# Recognition of an MmcQ/YjbR family protein by a nanobody

The target is an MmcQ/YjbR family DNA-binding protein from *Nakamurella leprariae*, or possibly one domain of it.

Target sequence: MHATAARRATELLDVTRSFPFGPDTEAFKVRERIFLMTGRLTGSPILTMKCDPLQGESLRAELAVITPGHHMNKRHWISVAAGPGVTAELIDELVTDAYLLVVGALPRARRPALPDELARLVRRPGS

Starting nanobody: QVQLVESGGGLAKPGGSLRLSCVATGTTYRIKAMGWYRQAPGKDRELVAEITIFRPIDYADSVKGRFTISRDDAKNAVYLQMSDLKSEDTAVYYCNILLGGRILPDSSKGNYWGQGTRVTVSS

This is the structural model for those sequences.
């Protein structure tokens, strides 16, 4: 679970890694903003990442292992434990979404120079 | 395999209302971007409205204040509420949906178009 999330995060542009909360929690950042953390809850692996509030509600209703983000804003962050329905494809999707949510919230001048296809998702047409 | 089911088109009078629906089936990915485009006879296809989870909703100037795009993430659905319809709104309306996963550079897997639903506004 952690390895899948970290692999996807490092495929994205301008991602940095650090341990701002001690050695047990790794944070992944774009432009100094955290979008993903890999950690443990009671010894078990957990992912915590930024999420659209409506998609977060839908995900939590669908998958019992998805809960509001630990130590983060409960509307804008989710936590994911290992369990049924947590596939590599879902992790790739959620990590990518978390990254784009953070990038889309940056001032335009601070955004990474994304490939055109990703830039389209966060940039208004004609801008 | 992914399928888009469009509905809600038809005939309306000026000042009337219609609600278009587009539902994505055959996928475990969630919708990341969705939009409505329209094409009138003899004209190019144009953007009507686009909603993404990554930025504010965008509307064509010609429909601002009259049309509202919305989403239902549990159903993988997008809707276009059309109000105060005008004859200029007569067109075939196409749903465009970008699904999640490894969004780009694997764009062939994520971008889908509906078959179109006709909207006719006539007095």
């Amino acid at each position: 679970m952690h390895a899948t999330a970290a692999r996807r995060a490092t495929e994205l542009l301008d991602v940095t890694r650090s341990f701002p909360f001690g050695p047990d929690t790794e944070a992944f950042k774009v432009r100094e903003r955290i979008f993903l953390m890999t950690g443990r809850l009671t010894g078990s692996p957990i992912l915590t990442m930024k999420c659209d509030p409506l998609q977060g509600e839908s995900l939590r209703a669908e998958l019992a292992v998805i809960t509001p983000g630990h130590h983060m804003n409960k509307r804008h962050w989710i936590s994911v434990a290992a369990g049924p329905g947590v596939t590599a494809e879902l992790i790739d999707e959620l990590v990518t979404d978390a990254y784009l949510l953070v990038v889309g919230a940056l001032p335009r001048a601070r955004r990474p120079a994304l490939p055109d296809e990703l830039a389209r998702l966060v940039r208004r047409p004609g801008s | 395999q992914v399928q888009l089911v469009e509905s809600g088109g038809g005939l309306a009078k000026p000042g009337g209302s219609l609600r278009l629906s587009c539902v994505a089936t055959g996928t475990t990915y969630r919708i990341k971007a969705m939009g409505w485009y329209r094409q009138a006879p003899g004209k190019d296809r144009e953007l009507v409205a686009e909603i993404t989870i990554f930025r504010p909703i965008d509307y064509a100037d010609s429909v601002k204040g009259r049309f509202t795009i919305s989403r239902d993430d549990a159903k993988n659905a997008v809707y276009l509420q059309m109000s105060d319809l005008k004859s200029e709104d007569t067109a075939v309306y196409y749903c465009n949906i970008l699904l999640g996963g490894r969004i780009l550079p694997d764009s062939s897997k994520g971008n889908y178009w509906g078959q179109g639903t006709r909207v006719t506004v006539s007095s």

The site is mostly helical. It includes acidic residues (Asp52, Glu62, Glu93, Asp97), several leucines (Leu100, Leu101, Leu121) and an arginine-rich stretch from Arg120 to Pro125. Numbering is sequential along each chain and follows no antibody scheme.

Structures and outcomes are computed, so every statement about binding is a prediction. Each variant is built on the best design so far and compared with it.

## 1. F54S+P56E+D58P

These CDR2 swaps are predicted to be very harmful. In the starting binder, Phe54 rests against target Asp97, Leu100, Leu101 and Leu121, Pro56 grazes target Arg124, and Asp58 meets target Pro125. The variant has no reliable pose. Losing the ring from a leucine patch is a plausible cause, though the swaps cannot be separated.

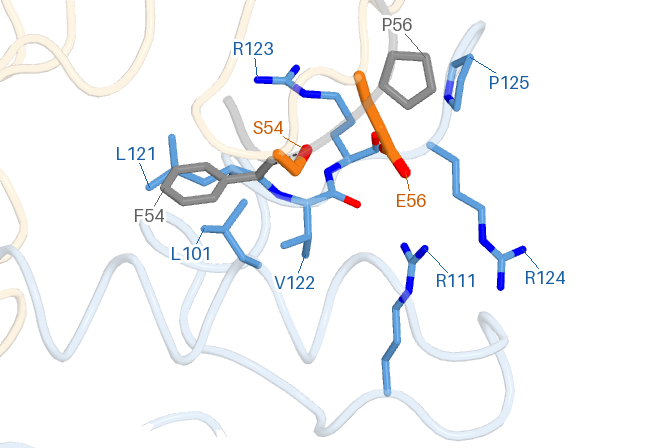
F54S and P56E with target Leu101 and Leu121 through Pro125; old side chains are gray, new ones orange and target residues blue. Here and below, any dashes link polar atoms that lie close in one sampled model; the description keeps to bonds found in a majority of the models.

## 2. I31W+E50G+D58W

The variant underperforms badly in silico and cannot be placed with confidence. Tryptophans replace the binder's Ile31, which brushes target Gln55 from CDR1, and Asp58. Glycine removes the CDR2 carboxylate that pairs with target Arg120. Either added bulk or lost charge could be responsible.

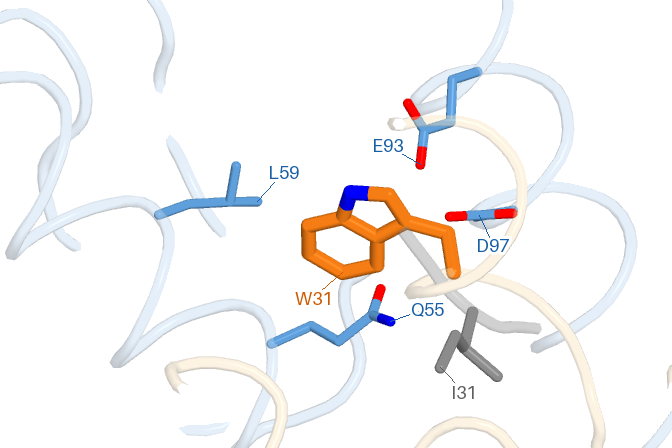
I31W laid onto the earlier pose, with target Gln55, Leu59, Glu93 and Asp97.

## 3. Y29F+F54N+I103L

Much weaker binding is predicted, with no dependable pose. Two swaps are conservative: CDR1 Tyr29 lies against target Glu89, and CDR3 Ile103 against target Leu118. F54N is more drastic, offering a polar amide to the target's leucines, and is the likeliest suspect.

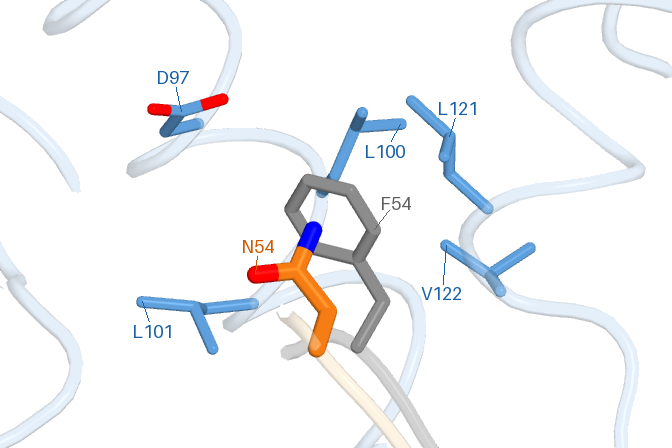
F54N with target Asp97, Leu100, Leu101, Leu121 and Val122.

## 4. Y29V+I53L

This pair is expected to hurt. Valine shortens the binder's reach toward target Glu89, while leucine moves the branch point of CDR2 Ile53, which touches target Asp52. The pose is too uncertain to show which matters.

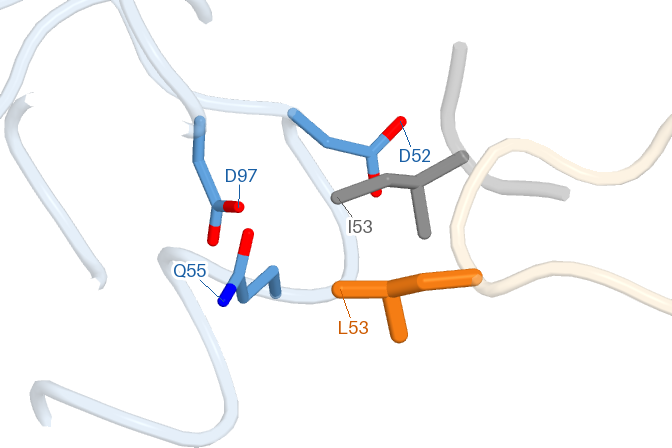
I53L with target Asp52, Gln55 and Asp97.

## 5. I53D+I57R+G101N

The result is a far poorer predicted binder with no settled pose. Aspartate at binder position 53 could be repelled by target Asp52. Nearby Ile57 has no steady contact to lose, while CDR3 Gly101 skims target Glu93 and Thr96, where a side chain may not fit.

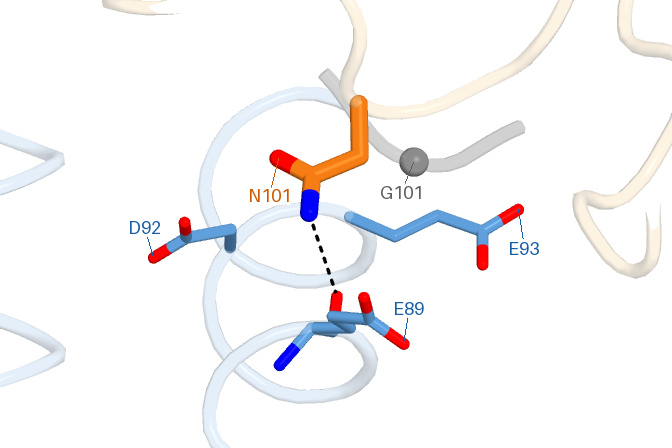
G101N with target Glu89, Asp92 and Glu93.

## 6. I31N+D58Y+G100L

Together these swaps are expected to hurt greatly. The binder's Ile31 and CDR3 Gly100 only graze target Gln55 and Glu93, respectively, and Asp58 sits against target Pro125. Lightly touching residues may still shape their loops, but without a credible pose no single swap can be blamed.

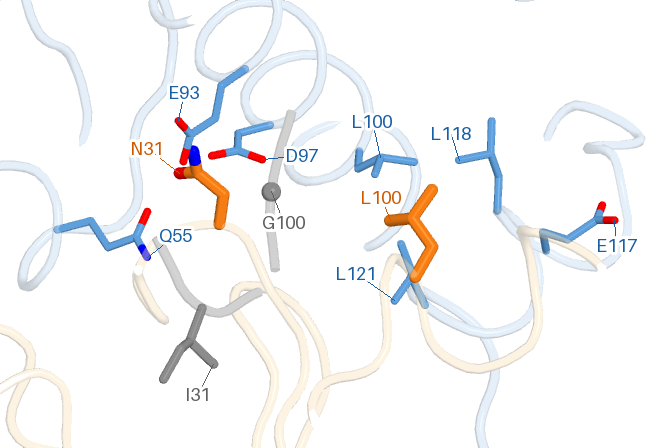
G100L and I31N laid onto the earlier pose, with target Gln55, Glu93, Asp97 and Leu100.

## 7. R30N+K32R+I53V

The variant is predicted to bind much more weakly, and its placement is unresolved. In CDR1, Arg30 forms a salt bridge with target Glu62, and Lys32 with target Glu93 and Asp97. The swaps remove one charge, reshape the other and trim the side chain facing target Asp52. A poorer match to the acidic surface is one possible reason.

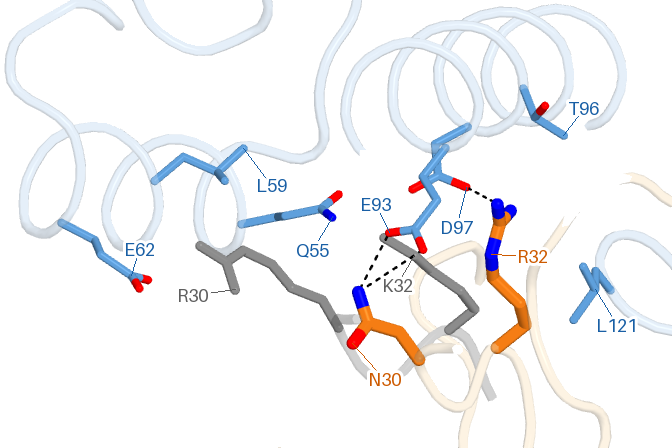
K32R and R30N with target Gln55, Glu62, Glu93 and Asp97.

## 8. D58Y

On its own, this swap outperforms the starting design in silico. Like aspartate, the CDR2 tyrosine contacts target Pro125, but an aromatic face probably suits the proline ring better. The binder's Leu47 and Arg55 also reach Pro125, and Phe54 gains target Val122, although the Glu50 bridge to target Arg120 and the Ile103 contact with target Leu118 disappear.

D58Y is carried forward. Its presence in variant 6 shows how companions can mask a useful swap.

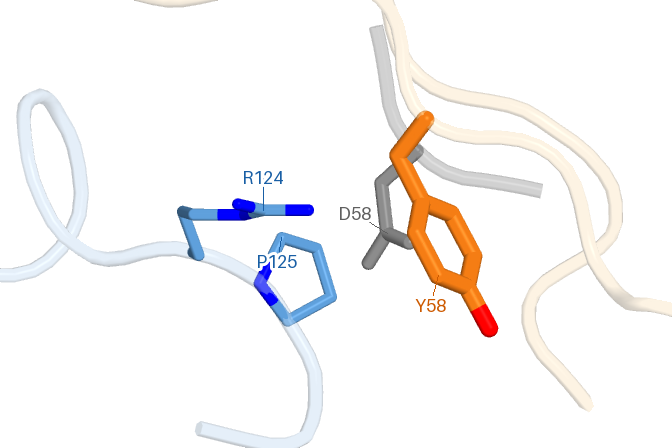
D58Y with target Arg124 and Pro125.

## 9. K32Q+R55K+L98V

This combination is predicted to be very harmful and yields no trustworthy pose. Glutamine cannot keep Lys32's salt bridges to target Glu93 and Asp97. CDR2 Arg55 runs along target Val122 to Pro125 and hydrogen-bonds to the Arg123 backbone, a role lysine may fill less well. Valine shortens CDR3 Leu98, which rests on target Arg120 and Leu121.

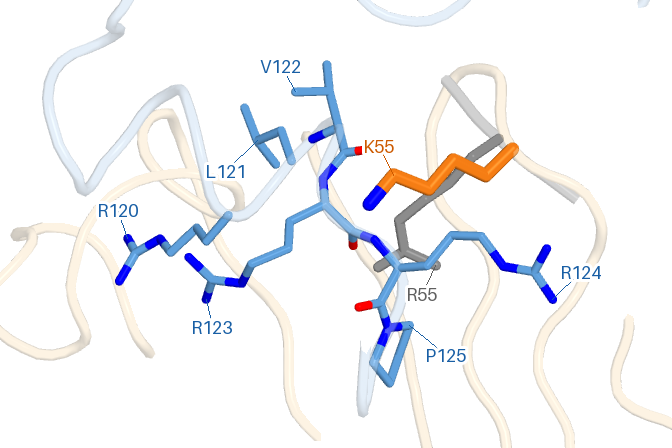
R55K laid onto the earlier pose, with target Arg120 through Pro125.

## 10. T28I+R102G+N111D

Tighter binding is predicted. In CDR3, Asp111 forms a salt bridge with target Arg120, which asparagine only brushed. Gly102 gives up arginine's contact with target Arg8 and its bridge to Asp92, and lightly touches target Glu62. CDR1 position 28 has no steady contact before or after.

The pose also shifts: the binder's Tyr29 meets target Glu62, while Arg30 loses its bridge to that residue and gains a hydrogen bond to target Gln55. The gain could come from the new charge pair or the reseating, and all three swaps are kept.

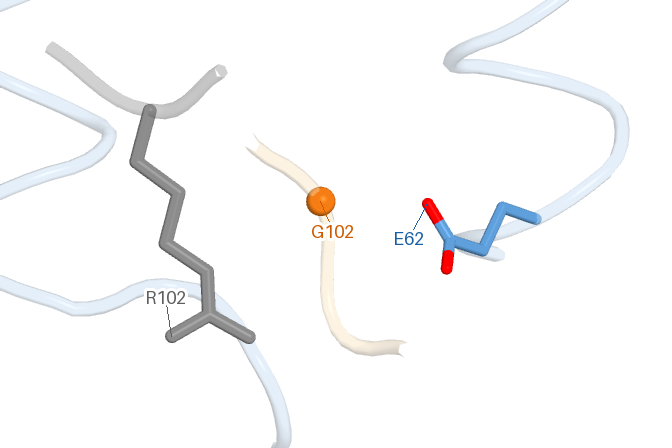
R102G with target Glu62, the old binder laid onto the new pose.

## 11. F54S

This single swap makes a far poorer predicted binder. Serine still touches target Leu101 and hydrogen-bonds to the Leu121 backbone, but loses the ring's packing against Asp97, Leu100 and Leu121. The binder's Arg30 also leaves target Gln55. New salt bridges elsewhere do not compensate, which suggests that covering the leucine patch matters more than adding polar contacts.

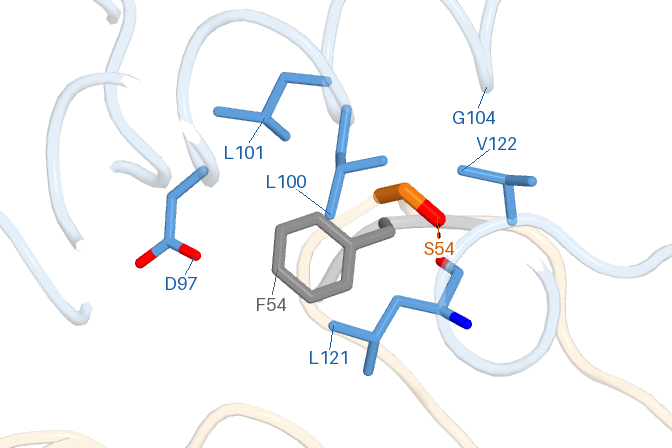
F54S with target Asp97, Leu100, Leu101 and Leu121.

## 12. I53G+G101D+G102N

The variant falls far behind in silico, with no convincing pose. I53G removes the side chain lying against target Asp52 and Gln55. The backbone of the binder's Gly101 hydrogen-bonds to target Glu93, so aspartate there risks repulsion. Replacing it and Gly102, near target Glu62, may also restrict CDR3.

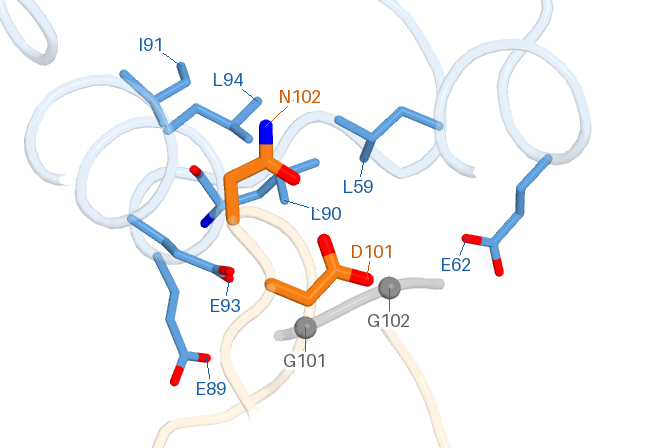
G101D and G102N laid onto the earlier pose, with target Glu62, Glu89 and Glu93.

## 13. F54W+Y58D+L98F

These swaps are expected to hurt considerably. The binder's Trp54 keeps the leucine patch, reaches target Val122 and hydrogen-bonds to Asp97, while Phe98 still meets target Leu121. However, Asp58 loses target Pro125, and Arg55 loses its packing on target Leu121. Undoing D58Y probably contributes, and the larger rings may crowd the site.

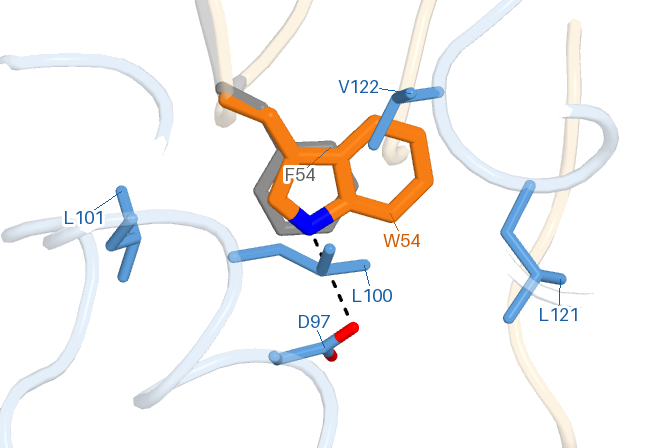
F54W with target Asp97, Leu100, Leu101, Leu121 and Val122.

## 14. Y29N+I103N

The pair is predicted to be harmless, with no clear gain, and is not kept. The binder's Tyr29 lies against target Ser58, Leu59 and Glu62 and hydrogen-bonds to the Ser58 backbone; asparagine makes only glancing contact. Asn103 retains target Glu62 and Leu63 but loses Gly85 and a backbone hydrogen bond to Glu62. These contacts appear dispensable.

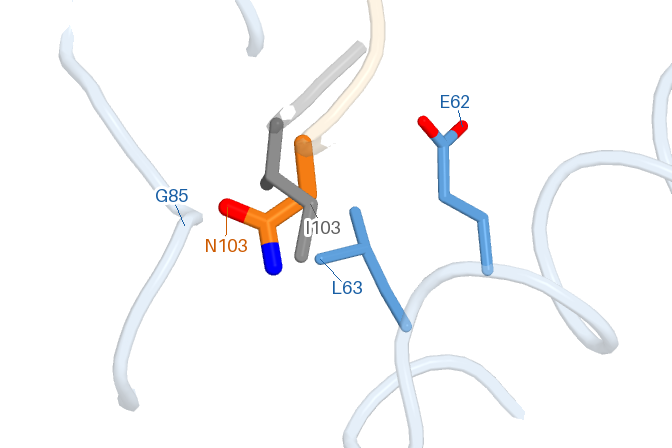
I103N with target Glu62, Leu63 and Gly85.

## 15. A33I+I53V+L98M

Predicted binding is much weaker. CDR1 position 33 goes from grazing target Arg120 to resting on Leu121. The binder's Val53 keeps target Asp52 and Gln55, and Met98 keeps target Leu121, though Arg55 stops packing there. Crowding around that leucine is conceivable, but the contacts do not explain so large a drop.

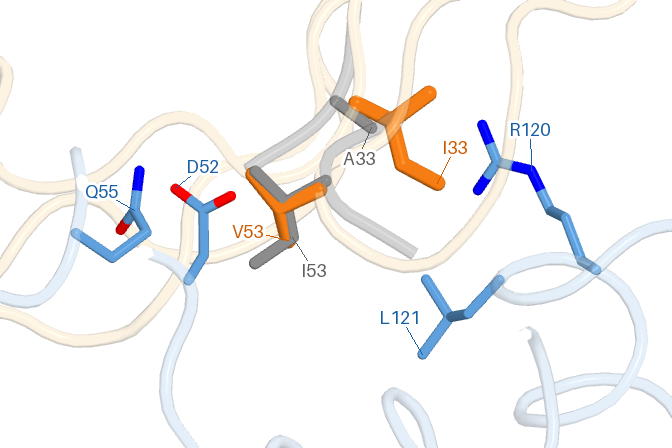
I53V and A33I with target Asp52, Gln55, Arg120 and Leu121.

## 16. Y29K

The swap performs about the same in silico and is left behind. The binder's Lys29 makes a backbone hydrogen bond to target Ser58 but loses the ring's packing on Ser58, Leu59 and Glu62. As in variant 14, this pose seems not to need an aromatic residue here.

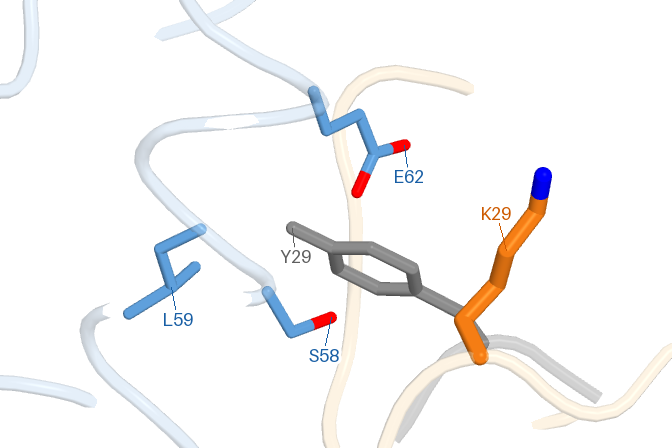
Y29K with target Ser58, Leu59 and Glu62.

## 17. L104G+D111Q

These CDR3 swaps are predicted to be helpful, and both are carried forward. Gln111 hydrogen-bonds to target Arg120 in place of aspartate's salt bridge, so a charge is not essential here. Binder position 104 has no steady contact as either residue. Glutamine's longer reach or a more flexible loop may account for the gain.

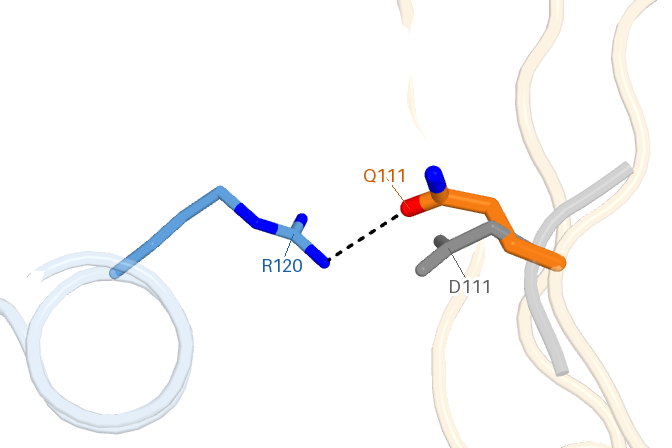
D111Q with target Arg120.

## 18. I31L+F54V

The variant is predicted to bind far more weakly. The binder's Leu31 preserves the backbone hydrogen bond to target Gln55. Val54 still touches the target's leucines and adds Gly104 and Val122, but loses Asp97. Despite new contacts elsewhere, the binder's Tyr37 and Arg55 lose hydrogen bonds to target Arg120. A smaller side chain at 54 probably seats CDR2 differently, although I31L may contribute.

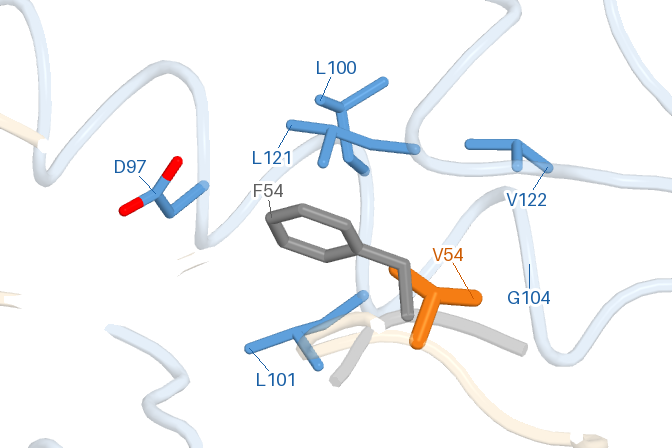
F54V with target Asp97, Leu100, Leu101, Gly104, Leu121 and Val122.

## What the target wants from a binder

Variant 17 is the best design overall. It carries T28I+D58Y+R102G+L104G+N111Q, has a confidently modelled interface and is a far better predicted binder than the start.

Final nanobody: QVQLVESGGGLAKPGGSLRLSCVATGTIYRIKAMGWYRQAPGKDRELVAEITIFRPIYYADSVKGRFTISRDDAKNAVYLQMSDLKSEDTAVYYCNILLGGGIGPDSSKGQYWGQGTRVTVSS

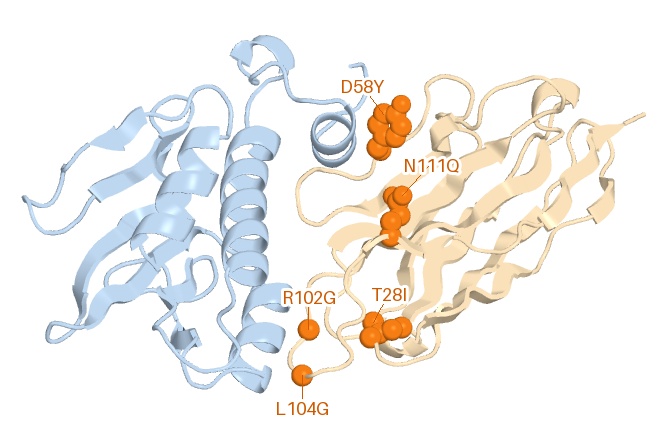
The final complex, with the target pale blue, the binder pale orange and side chains that differ from the start as orange spheres.

The predictions favor phenylalanine at binder position 54, covering target Leu100, Leu101 and Leu121. Serine alone is very harmful there, and every combination that replaces the ring also fares much worse. They favor tyrosine over aspartate at 58, which meets target Pro125 at first and Arg123 in the final model.

Around this core, the favored design matches the target's polar surfaces. The binder's Arg30 and Lys32 bridge to target Glu93, and Lys32 also to Asp97, while Lys109 pairs with target Glu89. Its Tyr37, Glu50 and Gln111 engage target Arg120, and Arg55 hydrogen-bonds along the neighboring target backbone. Binder Ile53, Leu98 and Gly101 are also worth keeping, although they were changed only in combinations.

Binder positions 29 and 103 appear tolerant in the later pose, and the best design has glycines at 102 and 104. The predictions argue against shrinking Phe54 and, more tentatively, against stripping positive charge from CDR1, placing acids beside the target's carboxylates, or adding bulk around target Leu121.